Scientist: The target is acyl carrier protein from Caulobacterales: MAQMIPSDDELFDVISKEALIDRATLTREANLEDLGIASLDVISVLFEVEERYGIVVEAEELSDCKTLGELMDKLKDRAQAAASV

The starting antibody Fv, numbered sequentially along its heavy (HC) and light (LC) chains, is: VH: QVQLVQSGAEVKKPGSSVKVSCKASGGDLSRHLVGWVRQAPGQGLEWVGSVIPMYNAINYARKFQGRVTITADKSSNIAYMELTSLRFEDTAVYYCARDLGFARRNRSRRSSLKEAVWGQGTTVTVSS VL: QSALTQPPSASGSPGQSVTISCTGTYNDVEYFDFVSWYQQHAGKVPKLMIFEVNKRASGVPDRFSGSKSGNTASLTVSGLQAEDEADYYCSSVDTIGIYIVFGGGTKLTVL

Folding the sequences together gives this model.
Amino acid sequence: MAQMIPSDDELFDVISKEALIDRATLTREANLEDLGIASLDVISVLFEVEERYGIVVEAEELSDCKTLGELMDKLKDRAQAAASV
Amino acid sequence: QVQLVQSGAEVKKPGSSVKVSCKASGGDLSRHLVGWVRQAPGQGLEWVGSVIPMYNAINYARKFQGRVTITADKSSNIAYMELTSLRFEDTAVYYCARDLGFARRNRSRRSSLKEAVWGQGTTVTVSS
Amino acid sequence: QSALTQPPSASGSPGQSVTISCTGTYNDVEYFDFVSWYQQHAGKVPKLMIFEVNKRASGVPDRFSGSKSGNTASLTVSGLQAEDEADYYCSSVDTIGIYIVFGGGTKLTVL
């Protein structure tokens, strides 16, 4: 299936839709705790990332993220690794 | 029609461990929340923990942290719950359930919660 | 820390309506729309009746309905029948969004 690397805009869209957060408040510097992203929202993002980009990311891989940018970079890194196969 | 079949009843001594299996047929576990719930005699339902196998997303109730291990074998479609350092009060029926309590806020892509499926239960008796 | 409080018992006569409450310690009911209700007859496995606050599971008659107001969810059983006699449990997800919480259960007696 498609092995695409998501852009920041695409990931903001996914996070906004899955966590029901106003897209306008999403920046790479945003603190995940301040955004109000619950753990189930992270899991929902992982479902959507698999559906859109064909990658499976385990929840533990994201456990040490503090900012939205850190979370997004881990997702992009996994997409890059999958694409180089 | 998903069916969950659990391993048989166990009698254990205090201080030992028990591992209960939950095998799905007619459906898949890998992208579903598989929950473990126990019920002591005459008592209510108590969540023990859960896993979403594909994402290795594992959570344990605070009460069981350190004594429970929940795993899943995606290829065999089996989930496991192991409880260690057994006590008399761990005597209960242990259930697995698929799609227990998981929901996505984006309802256009939500799981099939309306079809939550329970295993038949595994009686674990802790006695000396 | 999260807890869901239910009355330990409820009762009604055939044909009447009974409402069972489920109140969260924190905003566990108010914050999400993830309240479920389970019916358990003696010696049987639990059966999902209501999910997402007010949606009926497959095959559940429309005399079972759910709602919430603030941090209290309610299960209403109208037109009570003898077979409705069972234990009823609410469940929700805590405000962290990963811990599943059950209420203590309500024994419904049909008089």

Colleague: The structures and binding effects here all come from computation rather than measurement.

Scientist: What does the first step, HC R31->Q + HC A103->R + HC R104->Q + HC R105->L, do?

Colleague: Computed binding goes down, so the starting design remains the parent sequence. The three replaced arginines form salt bridges in the parent: HC R31 with target E50, HC R104 with target E18 and E48, and HC R105 with target D41. The variant cannot be placed reliably. Losing those charges against an acidic surface is a plausible cause.

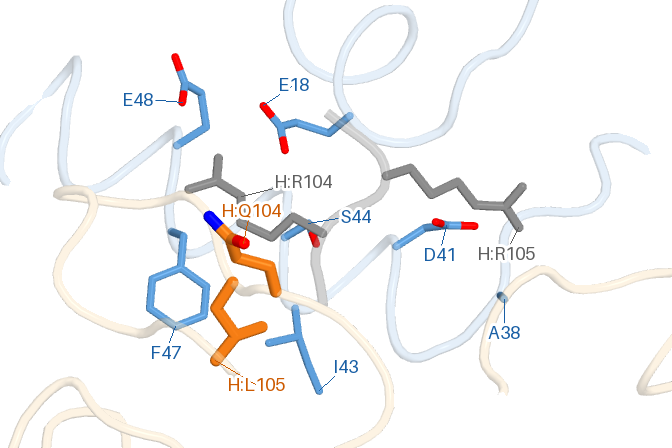
HC R105->L + HC R104->Q are overlaid on the parent's pose near target E18, D41, F47 and E48, with old side chains gray, new ones orange and target residues blue. Dashes in these pictures mark polar contacts in a single prediction; the text follows the consensus of the predictions, so the two can differ.

Scientist: And HC F102->I + HC N106->L + LC F34->L?

Colleague: Predicted binding is about the same, and the parent stays. HC 106 trades a hydrogen bond with target E18 for nonpolar contact with target L40, while the smaller LC L34 only grazes L40. HC 102 loses a marginal contact, and HC R104 loses its bridge to E18. The gain and losses may cancel.

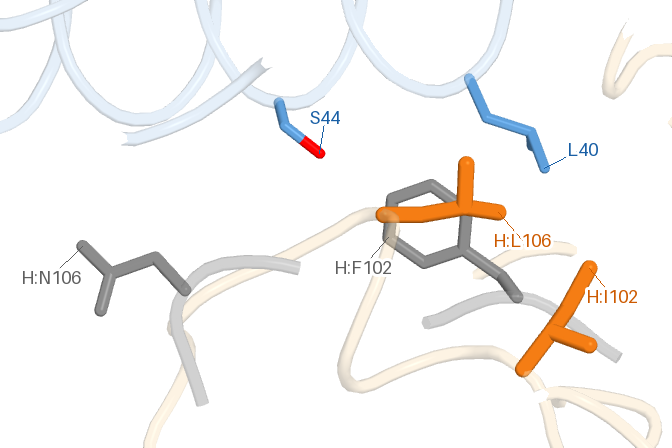
HC N106->L + HC F102->I are shown by target L40 and S44, with the parent overlaid on the new pose.

Scientist: How about HC R104->F + LC T95->I + LC I96->N + LC I98->L?

Colleague: This is predicted to bind more tightly and becomes the parent sequence. HC 104 gives up two salt bridges, and its new ring lies against I43, S44 and F47 on a target helix. LC L98 reaches target L40 as well as S39, while LC 95 and 96 remain peripheral. This largely nonpolar helix face probably suits a ring better than a charge, though no edit is tested alone.

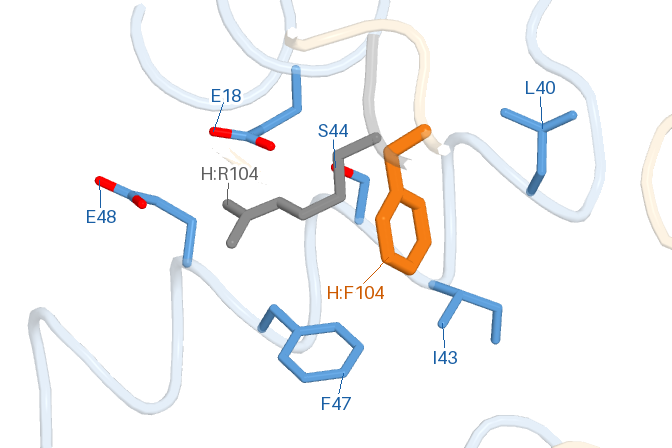
HC R104->F is shown among target E18, I43, S44, F47 and E48.

Scientist: What comes of HC I52->L + LC L98->E?

Colleague: Computed binding is essentially unchanged, so neither edit is kept. HC L52 sits more snugly against target I43 and F47, but LC E98 loses the leucine's packing against target S39 and L40. Better nonpolar contact in one place may offset poorer contact in another.

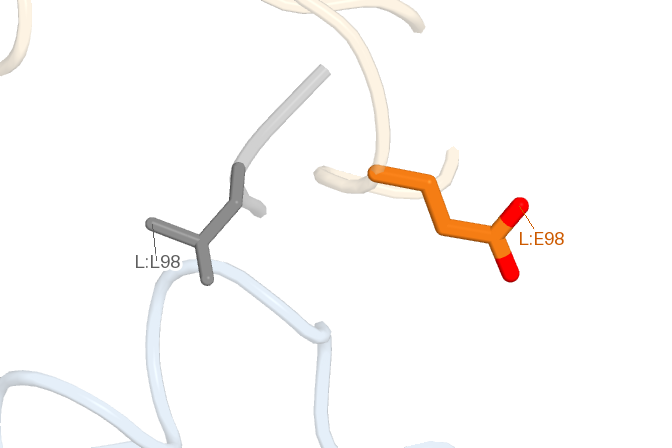
LC L98->E is shown with the parent overlaid on the new pose and no target residue near enough to draw.

Scientist: What about HC F104->S + HC R109->Y + LC N96->S?

Colleague: That combination is computed to be unfavorable and is dropped. Serine at HC 104 only skims the helix that phenylalanine covers. In the parent, HC R109 forms salt bridges with target E18, E48 and E51, whereas tyrosine retains just the contact with target F47. LC 96 is marginal either way. Lost packing and lost charge pairing could both contribute.

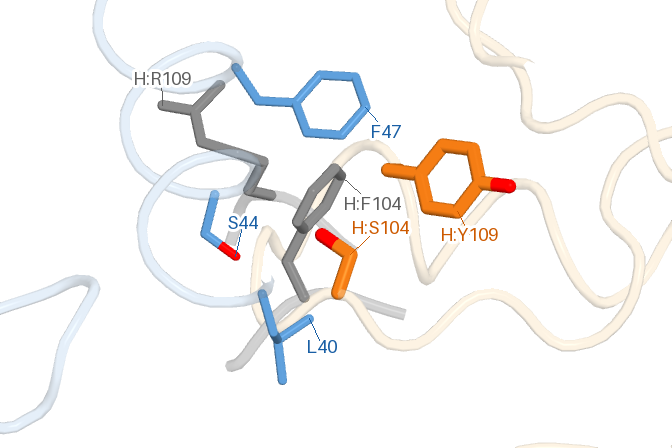
HC R109->Y + HC F104->S appear by target L40, S44 and F47, with the parent overlaid on the new pose.

Scientist: And HC M54->I + HC Y55->F + HC R107->E?

Colleague: Computed binding goes up, and all three edits enter the parent sequence. Without its hydroxyl, HC 55 loses a hydrogen bond to target E50, but keeps its packing against target L46 and F47 and its backbone hydrogen bond with target A59. HC I54 now touches target E50 in addition to V56. HC E107 makes no lasting contact, although nearby HC R105 and N106 gain hydrogen bonds to the target's E18 backbone and E48, respectively. The site around HC 55 may prefer a wholly nonpolar ring, but this step cannot separate the edits.

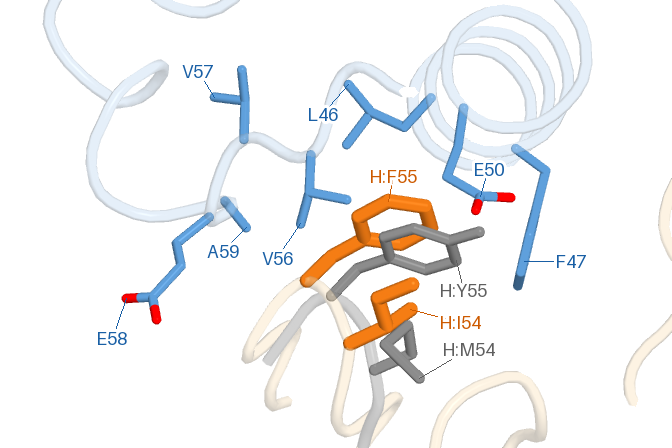
HC Y55->F + HC M54->I are shown against target L46, F47, E50, V56 and A59.

Scientist: How does HC F55->Y + HC F102->Y fare?

Colleague: It is predicted to bind far more weakly, so the parent stands. HC Y55 regains the hydrogen bond to target E50, while HC I54 loses its contact there. HC Y102 touches target I43 as well as L40. Burying hydroxyls can be costly, but these contacts do not explain so large a drop.

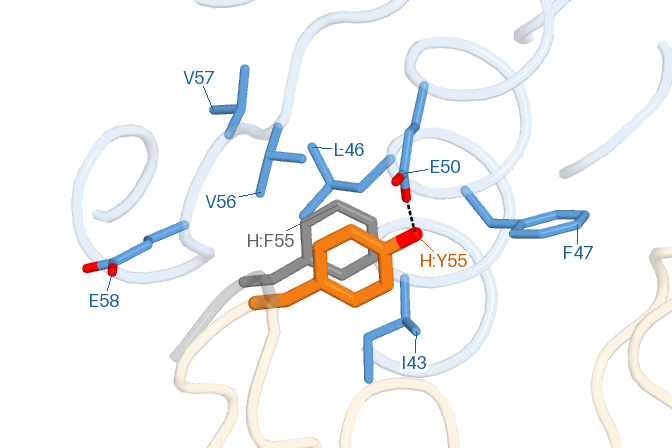
HC F55->Y is shown beside target I43, L46, F47, E50 and V56.

Scientist: What if the pair is HC F55->Y + HC N56->D?

Colleague: Computed binding falls sharply, and the pair is discarded. The tyrosine behaves as before. HC N56 rests against target E58, so aspartate there brings two negative charges together, which probably adds repulsion. HC R109 also exchanges a salt bridge with target E51 for one with E50.

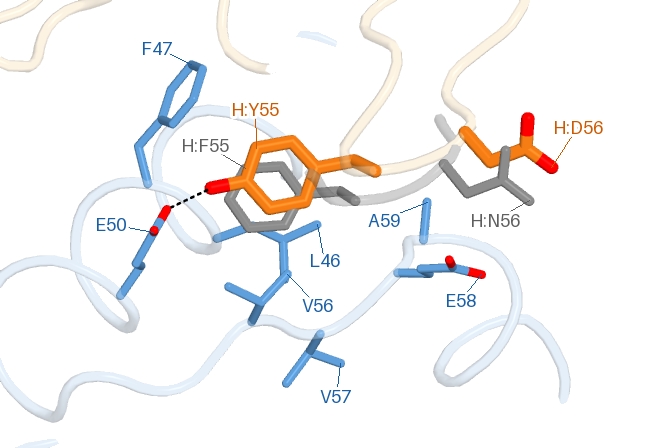
HC F55->Y + HC N56->D are shown near target F47, E50, E58 and A59.

Scientist: What happens with HC F55->I + HC F102->D + LC G97->Q + LC L98->P?

Colleague: The set is computed to be strongly unfavorable and is not kept. No dependable pose emerges, so only the old contacts offer clues. The edits remove the HC F55 ring from target L46 and F47, put a charge where HC F102 meets target L40, and replace LC L98, beside target S39, with a backbone-constraining proline. Any of these could matter.

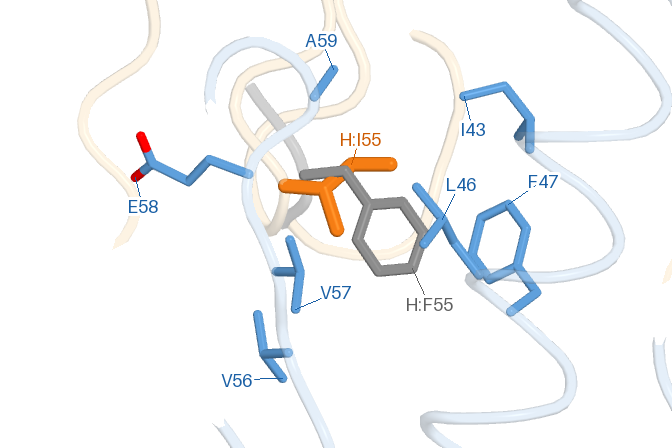
HC F55->I is overlaid on the parent's pose near target I43, L46, F47 and A59.

Scientist: And HC R31->N + HC N56->G + HC N106->G?

Colleague: Much weaker binding is predicted, leaving the parent in place. HC 31 loses its salt bridge with target E50, HC 56 leaves target E58, and HC 106 loses its contacts with target F47 and E48. The antibody adopts a different pose, with HC N31 hydrogen bonded to the backbone of target A59. Fewer polar anchors and two flexible glycines may undermine the original arrangement.

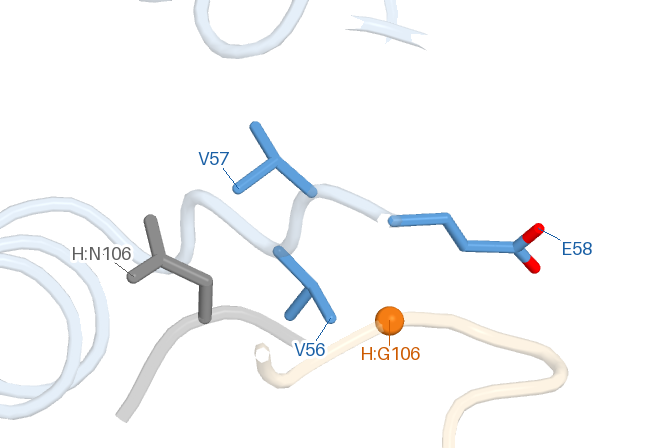
HC N106->G appears near target V56, V57 and E58, with the parent overlaid on the new pose.

Scientist: What does HC F55->Y + HC R105->T give?

Colleague: Computed binding goes down steeply, and neither edit is carried forward. HC T105 hydrogen bonds to target E18 but lacks the arginine's salt bridge with target D41 and packing against L20. HC Y55 again bonds to target E50 as HC I54 loses contact with it. All three returns to tyrosine fare badly, which casts suspicion on the hydroxyl, though each comes with a second edit.

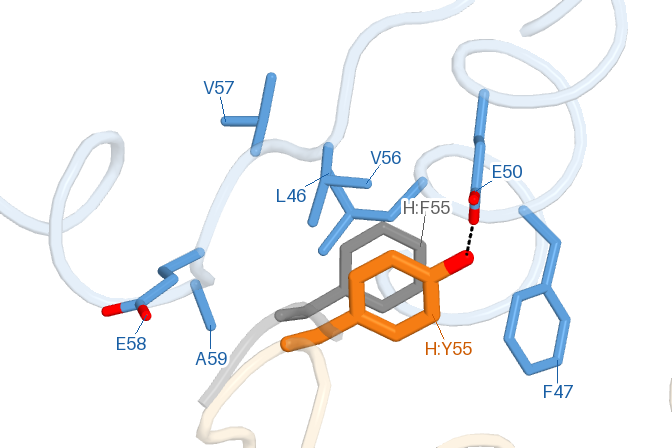
HC F55->Y is shown with target L46, F47, E50, V56 and A59.

Scientist: How about HC A57->S + LC N96->G?

Colleague: The pair is computed to be roughly neutral, so the parent sequence is unchanged. HC 57 only brushes target I43 and A59 with either side chain. LC G96 turns a glancing contact into a backbone hydrogen bond with target S39, without evident benefit.

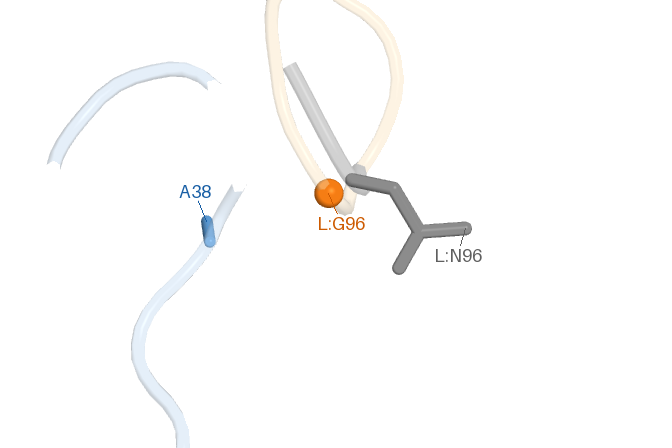
LC N96->G is shown next to target A38.

Scientist: And HC F55->W + HC A103->G + HC S108->A + LC G97->R?

Colleague: This variant is predicted to bind much more weakly and is set aside. Its position on the target is uncertain. Tryptophan may be too bulky for the HC F55 site, and alanine cannot make the side-chain hydrogen bond from HC S108 to target E51. HC A103 and LC G97 both border target L40, an unpromising neighbor for an added charge.

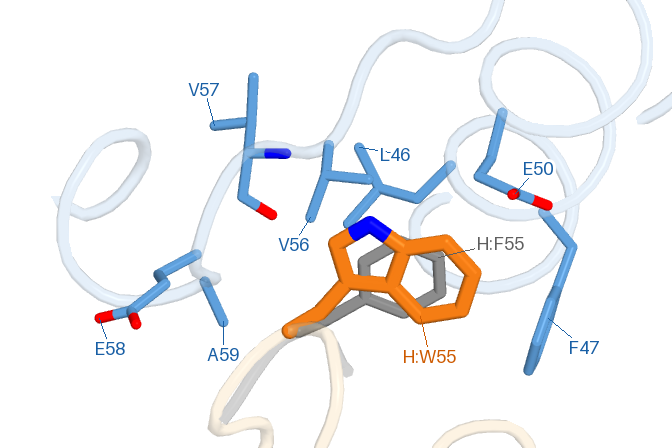
HC F55->W is overlaid on the parent's pose beside target L46, F47, E50 and V56.

Scientist: What is the effect of HC F102->L + LC G97->L?

Colleague: It is computed to be favorable, giving a new parent sequence. Neither leucine holds a steady contact with the target, although HC F102 previously lay against target L40. The gains are elsewhere: LC I95 packs against target A38 and forms a backbone hydrogen bond with S39, and HC R31 adds packing against target E50. HC R109 loses its bridge to target E51. The benefit seems indirect, perhaps through how the loops settle.

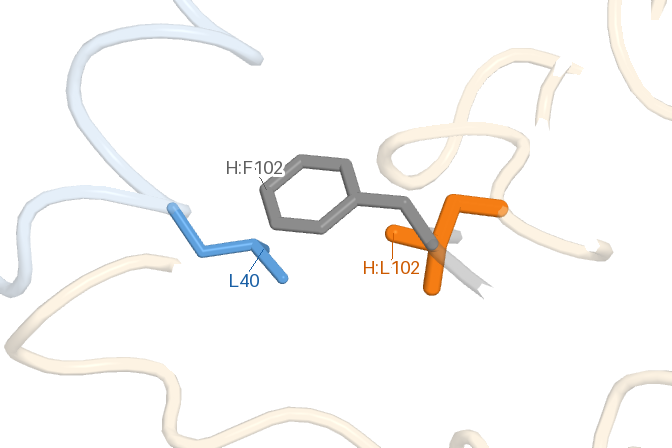
HC F102->L is shown near target L40.

Scientist: And HC F55->L + HC F104->K + HC N106->I + LC I95->D?

Colleague: Computed binding drops greatly, so the parent is retained. The pose shifts, and both HC K104 and LC D95 disengage, giving up packing and backbone hydrogen bonds around target S39, L40 and S44. HC L55 still reaches target L46 and F47, while HC I106 trades a hydrogen bond with target E51 for contact with F47. Placing charges at two nonpolar contact positions is the likeliest explanation.

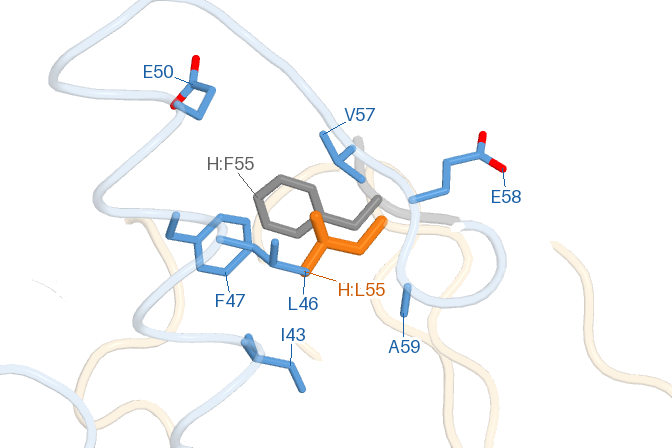
HC F55->L is shown among target I43, L46, F47 and A59.

Scientist: Which design comes out best overall?

Colleague: The parent sequence after HC F102->L + LC G97->L, which is predicted to bind far more tightly than the start and has a confidently modelled interface. It also carries HC M54->I + HC Y55->F + HC R104->F + HC R107->E + LC T95->I + LC I96->N + LC I98->L. Its sequence is: VH: QVQLVQSGAEVKKPGSSVKVSCKASGGDLSRHLVGWVRQAPGQGLEWVGSVIPIFNAINYARKFQGRVTITADKSSNIAYMELTSLRFEDTAVYYCARDLGLAFRNESRRSSLKEAVWGQGTTVTVSS VL: QSALTQPPSASGSPGQSVTISCTGTYNDVEYFDFVSWYQQHAGKVPKLMIFEVNKRASGVPDRFSGSKSGNTASLTVSGLQAEDEADYYCSSVDINLLYIVFGGGTKLTVL

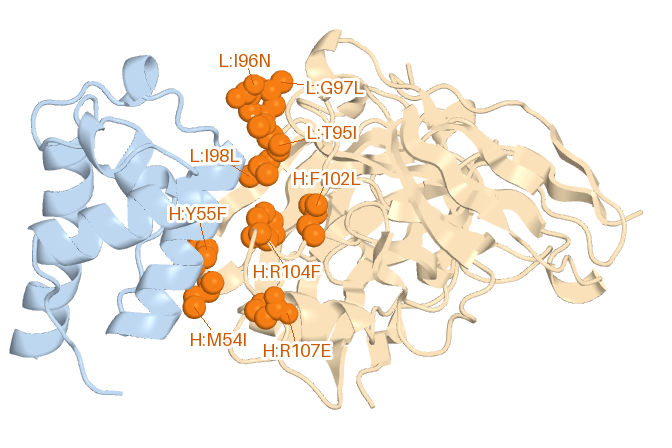
The whole final complex is shown with the target pale blue, the binder pale orange and side chains that differ from the start as orange spheres.

Scientist: So what does this target want from a binder?

Colleague: The predictions favor nonpolar cover for target L40, I43, L46 and F47. Phenylalanines at HC 55 and 104 supply it, supported by aliphatic side chains at HC 52, LC 95 and LC 98, with backbone hydrogen bonds to target S39 and A59 on either side. At the acidic rim, they favor arginines at HC 31 and 105, paired with target E50 and D41, and neutral asparagine at HC 56 beside target E58.

They argue against tyrosine or tryptophan at HC 55, serine or lysine at HC 104, aspartate at HC 56 or LC 95, and stripping away the rim's salt bridges. Since every step combines edits, these preferences for individual positions remain inferences.